# Fitting a Minibinder to a Rhodococcus AMP-Binding Enzyme Domain

An aspartate sits on a strand in the middle of this site, beside an exposed leucine and flanked by loops rich in charged residues. The surface belongs to an AMP-binding enzyme C-terminal domain-containing protein from Rhodococcus. Every structure here is a computer model, and every statement about binding is a prediction drawn from the modeled interface, with nothing measured.

Target sequence: MVGRPEDALLYKGYTVDPQELEQLLLSRRGILDAVVVGRSVLGVGEMPVAFVVADAAESVTAEELIAFVAAAVPPYKKVREVVFVDELPLSPRGTVLRSALRDRLNEAHPEQSTEK

Starting binder, 70 residues: SREAAIREMVRRVEAAYLEAVRVLRETGDRPRAARFLYRRYLDIRRDFNGPEVIRAGREQYEKYRARLAQ

In silico complex, binder last:
């Protein structure tokens, strides 16, 4: 399985596989870990956002990573935003909590994420 | 060589797993052991470069992470 179905993003009607973007980021010097999740944007779907753990000894910027991915994928697959973190949030079992990252992004649009 | 780097990264990830198992046994705290293994993996990752070496180390880490979670 090339990617988990529950992780797939729908961006402007296109399906984007976050695992493909994660593997690209992980291939780059200075990137220790990376996870791609979607920010919900009304009328657009899920904008790809990368959470990245970078080696502190390396000088890497969000703009460089966005350009790096953009050079390797079609425009609809681009990573649109990069957030640097010291470590990714883990479940009790040690898996990355993608849902926690998605929830944090979608808090910027509370009317979309607060319906009960 | 690339092959030697792969063997070394894999060896270091295995050593980190054994340390994490000791943490789990001594504390009974699975989340703490999982976080310990992750932090050790990030430290190991710093010392290696090259797509094949990184992929091999990541695969080993993920295997041991899953095993630790059982």
């Amino acid at each position: 399985m090339v990617g988990r179905p529950e992780d797939a993003l729908l961006y402007k009607g296109y399906t984007v596989d976050p695992q493909e973007l994660e593997q690209l980021l992980l291939s780059r010097r200075g990137i220790l870990d990376a996870v791609v999740v979607g920010r919900s944007v009304l009328g657009v779907g899920e904008m790809p956002v990368a959470f990245v753990v970078a080696d502190a000894a390396e000088s890497v910027t969000a703009e460089e990573l966005i350009a790096f991915v953009a050079a390797a994928v079609p425009p609809y697959k681009k990573v649109r935003e990069v957030v640097f973190v010291d470590e990714l949030p883990l479940s009790p079992r040690g898996t990355v909590l993608r849902s926690a990252l998605r929830d944090r992004l979608n808090e910027a649009h509370p009317e979309q994420s607060t319906e009960k | 060589s690339r092959e030697a780097a792969i063997r070394e990264m894999v060896r270091r990830v295995e050593a980190a797993y054994l340390e994490a198992v000791r943490v789990l046994r001594e504390t009974g705290d699975r989340p703490r052991a999982a976080r310990f293994l992750y932090r050790r993996y990030l430290d190991i990752r710093r010392d290696f470069n090259g797509p094949e070496v990184i992929r091999a180390g990541r695969e080993q880490y993920e295997k041991y992470r899953a095993r630790l979670a059982q």

The binder's second helix lies across that aspartate and leucine, target D33 and L32, and forms salt bridges with target D55 and E87. Its third helix reaches D33 and the target loop from P92 to T95. Each variant makes one substitution in the running best, initially the starting binder, and is compared with it.

## The middle of helix 3

E62Q removes the charge from a binder glutamate that has no steady contact with the target. Predicted affinity rises, and this variant becomes the running best. Q62 makes no steady contact either, but binder R58, a turn away, now rests against target L26. The benefit is probably indirect: losing the charge may free R58 or ease repulsion from the target's acidic residues.

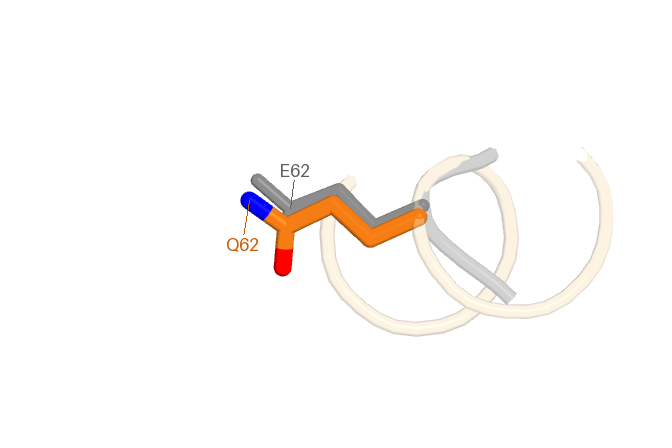
E62Q, with no target residue near enough to draw; close-ups show the old side chain in gray, the new one in orange and target residues in blue. These views use one predicted model apiece and draw its polar contacts as dashes; only those that persist from model to model count as bonds in the text.

## Helix 2 and the target's acidic residues

Binder Y38 hydrogen-bonds to target D33 and packs against D33, E87 and L90. Y38I replaces it with a branched hydrocarbon. The variant is expected to be a much weaker binder, and modeling finds no reliable placement on the target. Isoleucine is hydrophobic, but it probably lacks the reach of the ring and has no hydroxyl to offer D33.

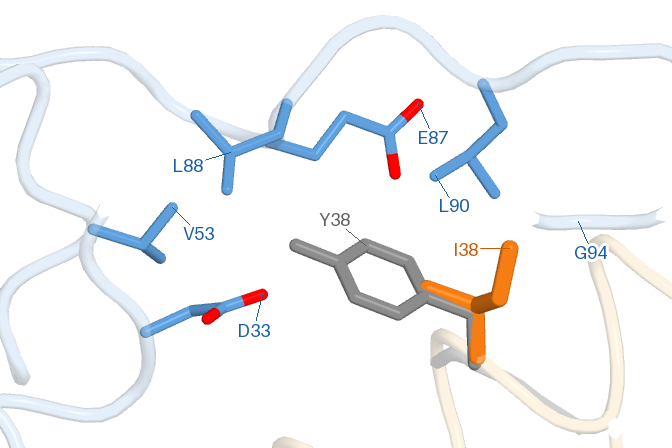
Y38I overlaid on the earlier pose, among target D33, V53, E87 and L90.

Y38R puts a long, positive side chain in place of the same tyrosine, between target D33 and E87. Predicted affinity falls sharply, again without a dependable pose. Arginine could in principle pair with either acid, so charge complementarity seems unable to replace a rigid ring lying against L90.

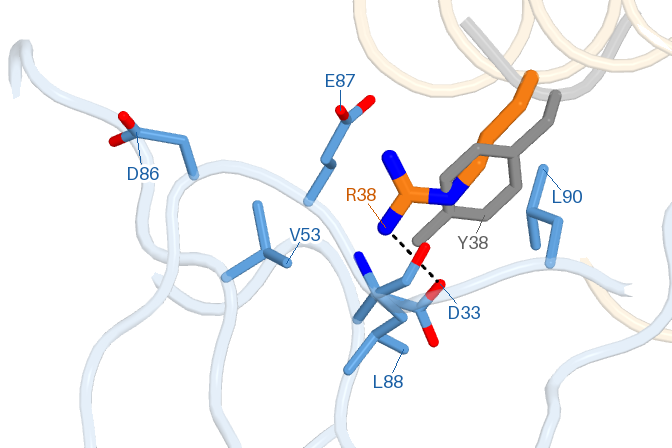
Y38R with target D33, D86, E87 and L90.

With Y38N, the tyrosine that bonds to target D33 becomes a small amide. This is predicted to be severely damaging, and the binder's position becomes uncertain. Asparagine can donate hydrogen bonds, but it is likely too short to reach D33 and fill the space beside L90.

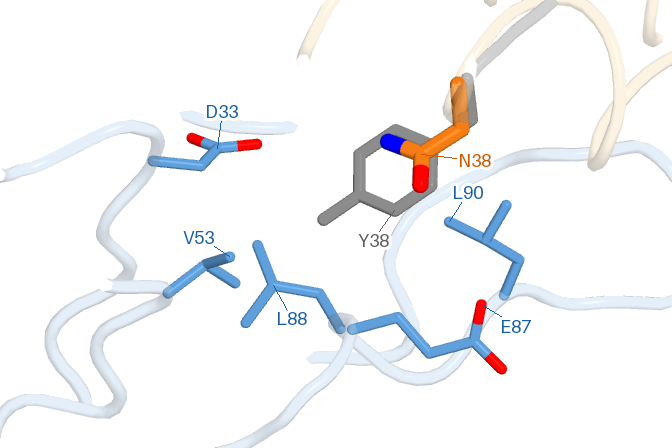
Y38N with target D33, V53, E87 and L90.

Farther along the helix, binder R46 lies against target L32 and D55 and forms a salt bridge with the latter. R46E reverses its charge. The substitution is predicted to impair binding greatly, leaving no convincing complex. A glutamate facing D55 would plausibly turn attraction into repulsion while covering less of L32.

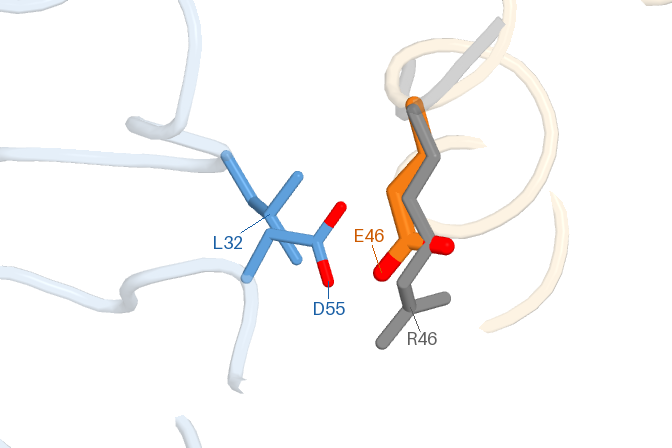
R46E overlaid on the earlier pose, beside target L32 and D55.

## Helix 3 along the target's P92–T95 loop

Y61T shrinks a binder tyrosine that only grazes target G94. Predicted affinity drops steeply. T61 has no steady target contact, and the surrounding interface rearranges. Binder Q62 now meets target T95, and binder R65 leaves T95 to pack on L90 and hydrogen-bond to the G94 backbone, while binder P31 loses target P92. The tyrosine may brace the binder's own helices, a role that new contacts elsewhere would not replace.

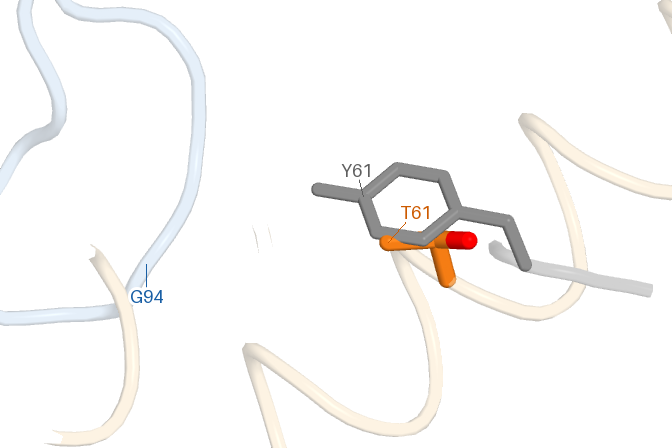
Y61T next to target G94.

Near the binder's C-terminus, A69 rests on target R93, and A69V enlarges it. The substitution is predicted to be tolerated, with essentially no change in binding, and is not carried forward. V69 still packs on R93 and adds a hydrogen bond through its own backbone, while binder R65 loses target T95. The gain and loss may offset each other.

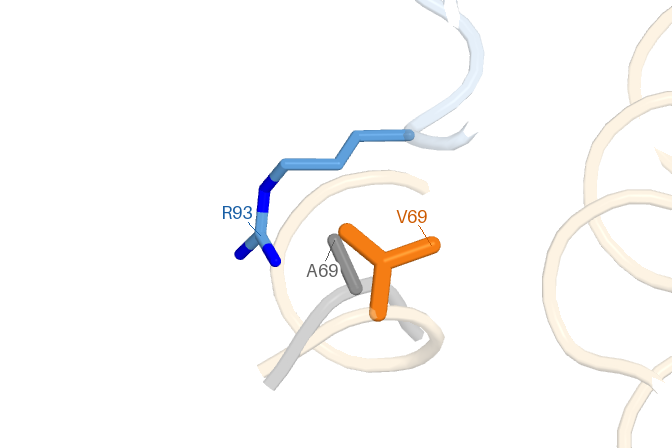
A69V against target R93.

## The middle and start of helix 2

Y38E places a carboxylate where the binder's tyrosine contacts target D33, E87 and L90. A far weaker binder is expected, and no trustworthy pose emerges. Besides removing the ring and its hydrogen-bond donor, the substitution sets a negative charge between two acids, which probably repel it.

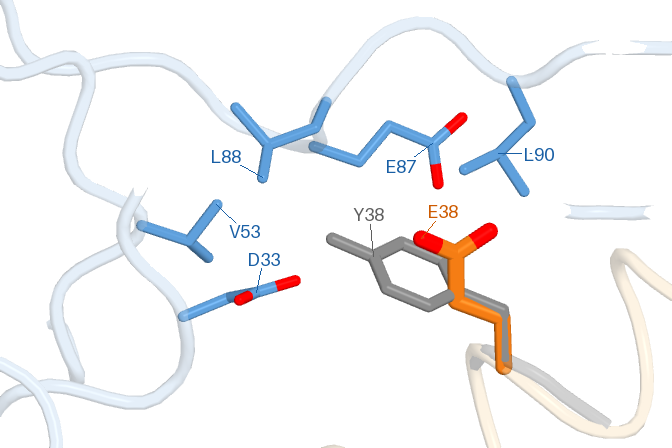
Y38E overlaid on the earlier pose, among target D33, E87 and L90.

Binder R30 only brushes target P92, and R30Q makes it shorter and neutral. Predicted affinity falls a long way. Q30 brushes P92 just as lightly, so the contacts do not explain the result. The arginine might stabilize the start of its helix or add long-range attraction to the acidic target.

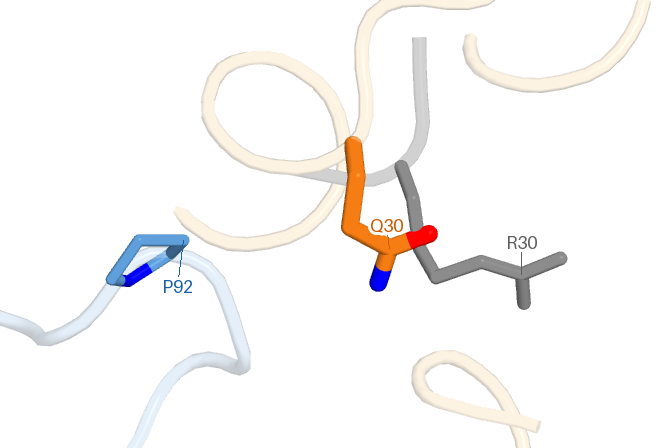
R30Q near target P92.

## Around the target's L26–D33 stretch

Binder R58 forms a salt bridge with target D33 and leans on L26. R58M keeps a long side chain but removes the charge. This is predicted to impair binding severely. M58 finds no steady partner, the binder shifts on the target, and binder R65 loses target T95. The salt bridge seems to help hold helix 3 in place.

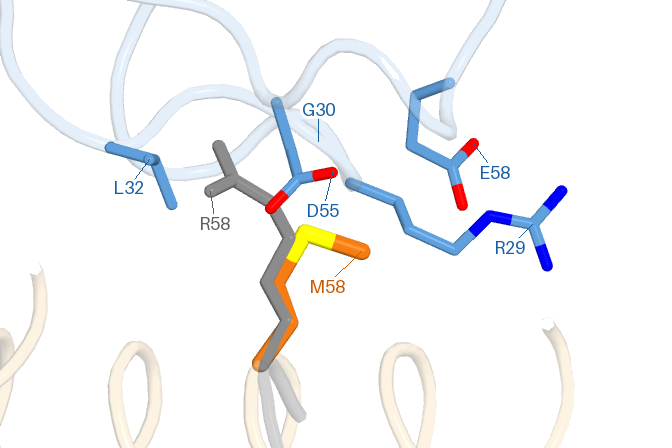
R58M with the old binder overlaid on the new pose, near target R29, G30, L32 and D55.

In the loop between helices 2 and 3, binder N49 packs against target R29. N49P introduces a rigid ring there. The variant is expected to be a weaker binder. P49 makes only glancing contact with R29, perhaps because proline restricts the backbone and changes the shape of the turn.

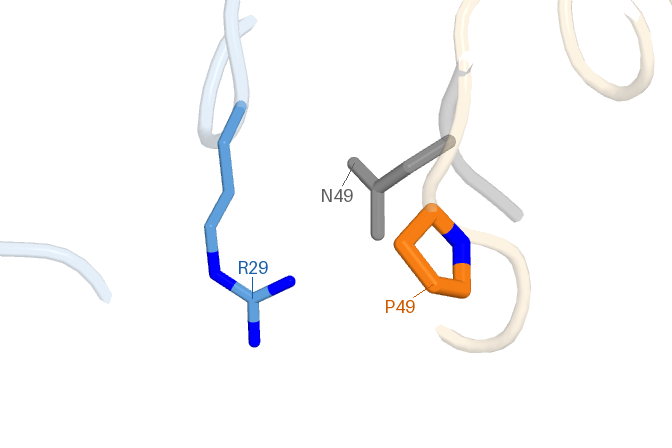
N49P beside target R29.

## Helix 2 facing the P92–T95 loop

A34I puts a larger hydrophobic side chain where the binder's alanine just skims target P92, R93 and G94. It is predicted to be advantageous and joins E62Q in the running best. I34 packs against R93, and binder R65 gains a hydrogen bond to the R93 backbone while giving up T95. Isoleucine probably fills space that alanine left open, using the nonpolar stem of the target's arginine as a packing surface.

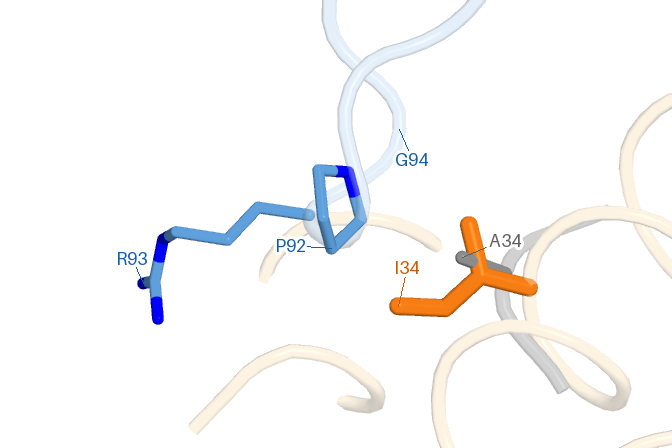
A34I with target P92, R93 and G94.

## The target's L26–R29 edge

R58Q offers a neutral hydrogen-bonding group in place of the binder arginine that pairs with target D33 and touches L26. Predicted affinity falls. Q58 only grazes target Q23 and L26, the salt bridge is gone, and binder P51 loses a contact with target S27. Together with the methionine variant, this suggests that the position needs positive charge with enough reach to meet D33.

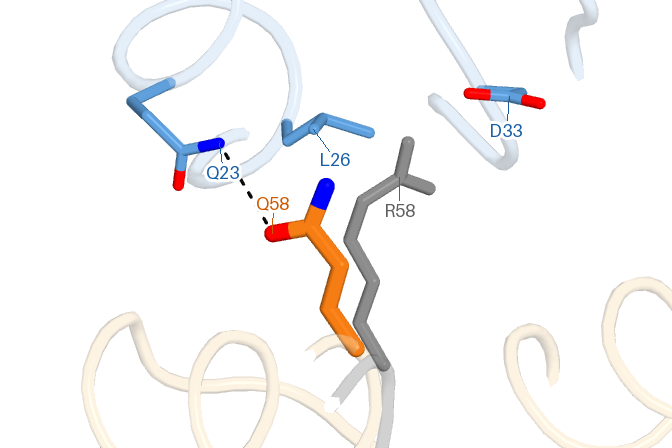
Q58 replacing binder R58 in R58Q, with target Q23, L26 and D33.

N49Q lengthens the binder asparagine resting on target R29 by one methylene. The substitution is predicted to impair binding. Q49 still packs on R29, but binder P51 comes away from target S27. Since proline also fares worse here, the turn may depend on asparagine's compact size and backbone preferences.

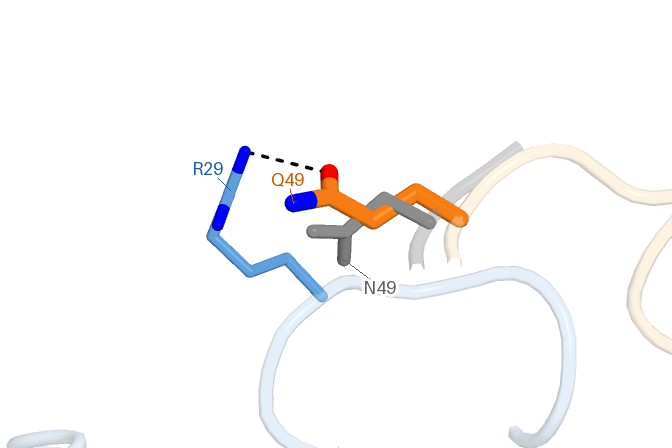
N49Q beside target R29.

## From target D33 to G94

Y38E is now made with I34 present one turn away, where the binder's tyrosine still bonds to target D33 and packs on D33, E87 and L90. Predicted affinity plunges, and the complex again cannot be modeled with confidence. The added packing at position 34 apparently cannot make up for the missing ring and misplaced charge.

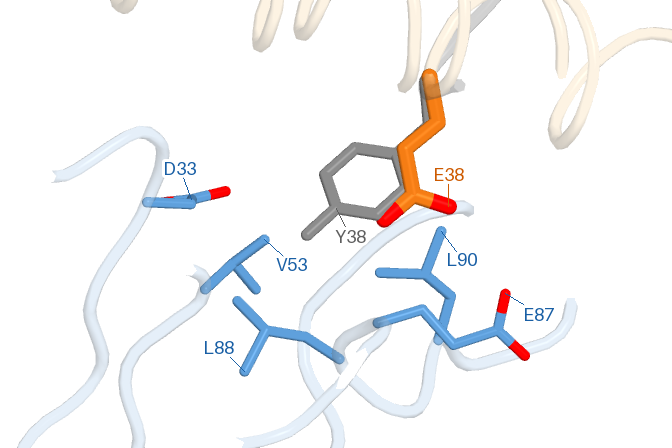
Y38E among target D33, V53, E87 and L90.

Binder R65 hydrogen-bonds to the backbone of target R93 and lies against G94. R65K keeps the positive charge on a shorter side chain. It is predicted to be highly damaging, with no credible pose. Charge alone seems insufficient, and arginine's flat guanidinium group probably fits the loop backbone in a way that lysine's amine cannot.

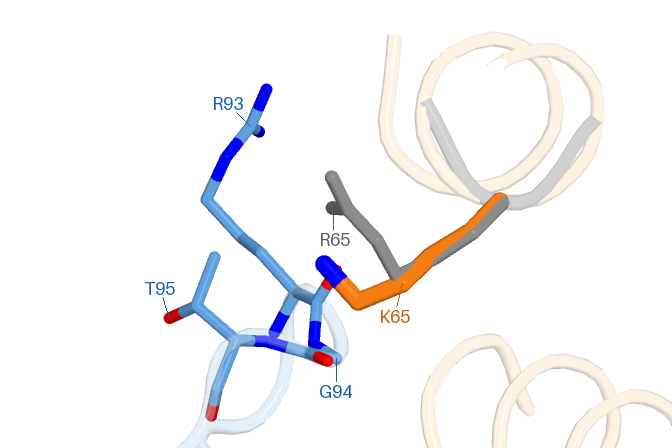
R65K overlaid on the earlier pose, beside target R93, G94 and T95.

## The whole interface

The best design overall carries A34I/E62Q. It has a confidently modeled interface and is expected to be a much stronger binder than the starting design.

Final sequence: SREAAIREMVRRVEAAYLEAVRVLRETGDRPRAIRFLYRRYLDIRRDFNGPEVIRAGREQYQKYRARLAQ

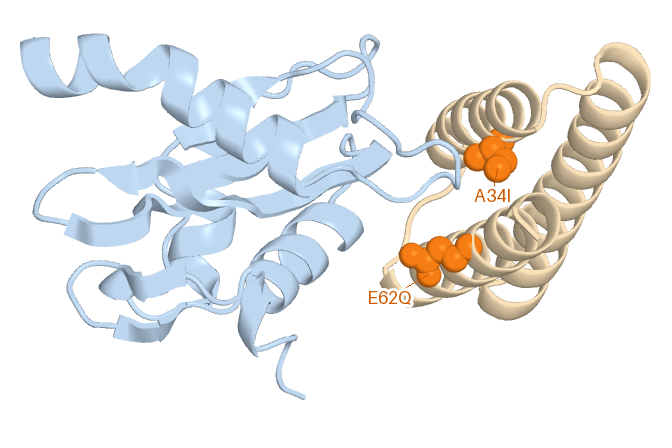
The final complex, with the target in pale blue, the binder in pale orange and the side chains changed by A34I/E62Q as orange spheres.

The predictions favor a binder centered on tyrosine at position 38, with its hydroxyl on target D33 and its ring against E87 and L90. Around it they favor arginines: R46 for target D55, R58 for D33, and R65 for the backbone of the R93–G94 loop. Binder R39 on target E87, and L42 and R45 on target L32, also belong to the modeled interface, though none is varied here.

At the margins, the models prefer isoleucine at binder position 34 against target R93, glutamine over glutamate at 62, and asparagine at 49, while 69 accepts alanine or valine. They argue against acids facing the target's acids, against swapping Y38 for any of the non-aromatic residues tried, and against treating lysine as a substitute for R65. They also favor keeping binder R30 and Y61, whose light contact with the target understates their predicted importance.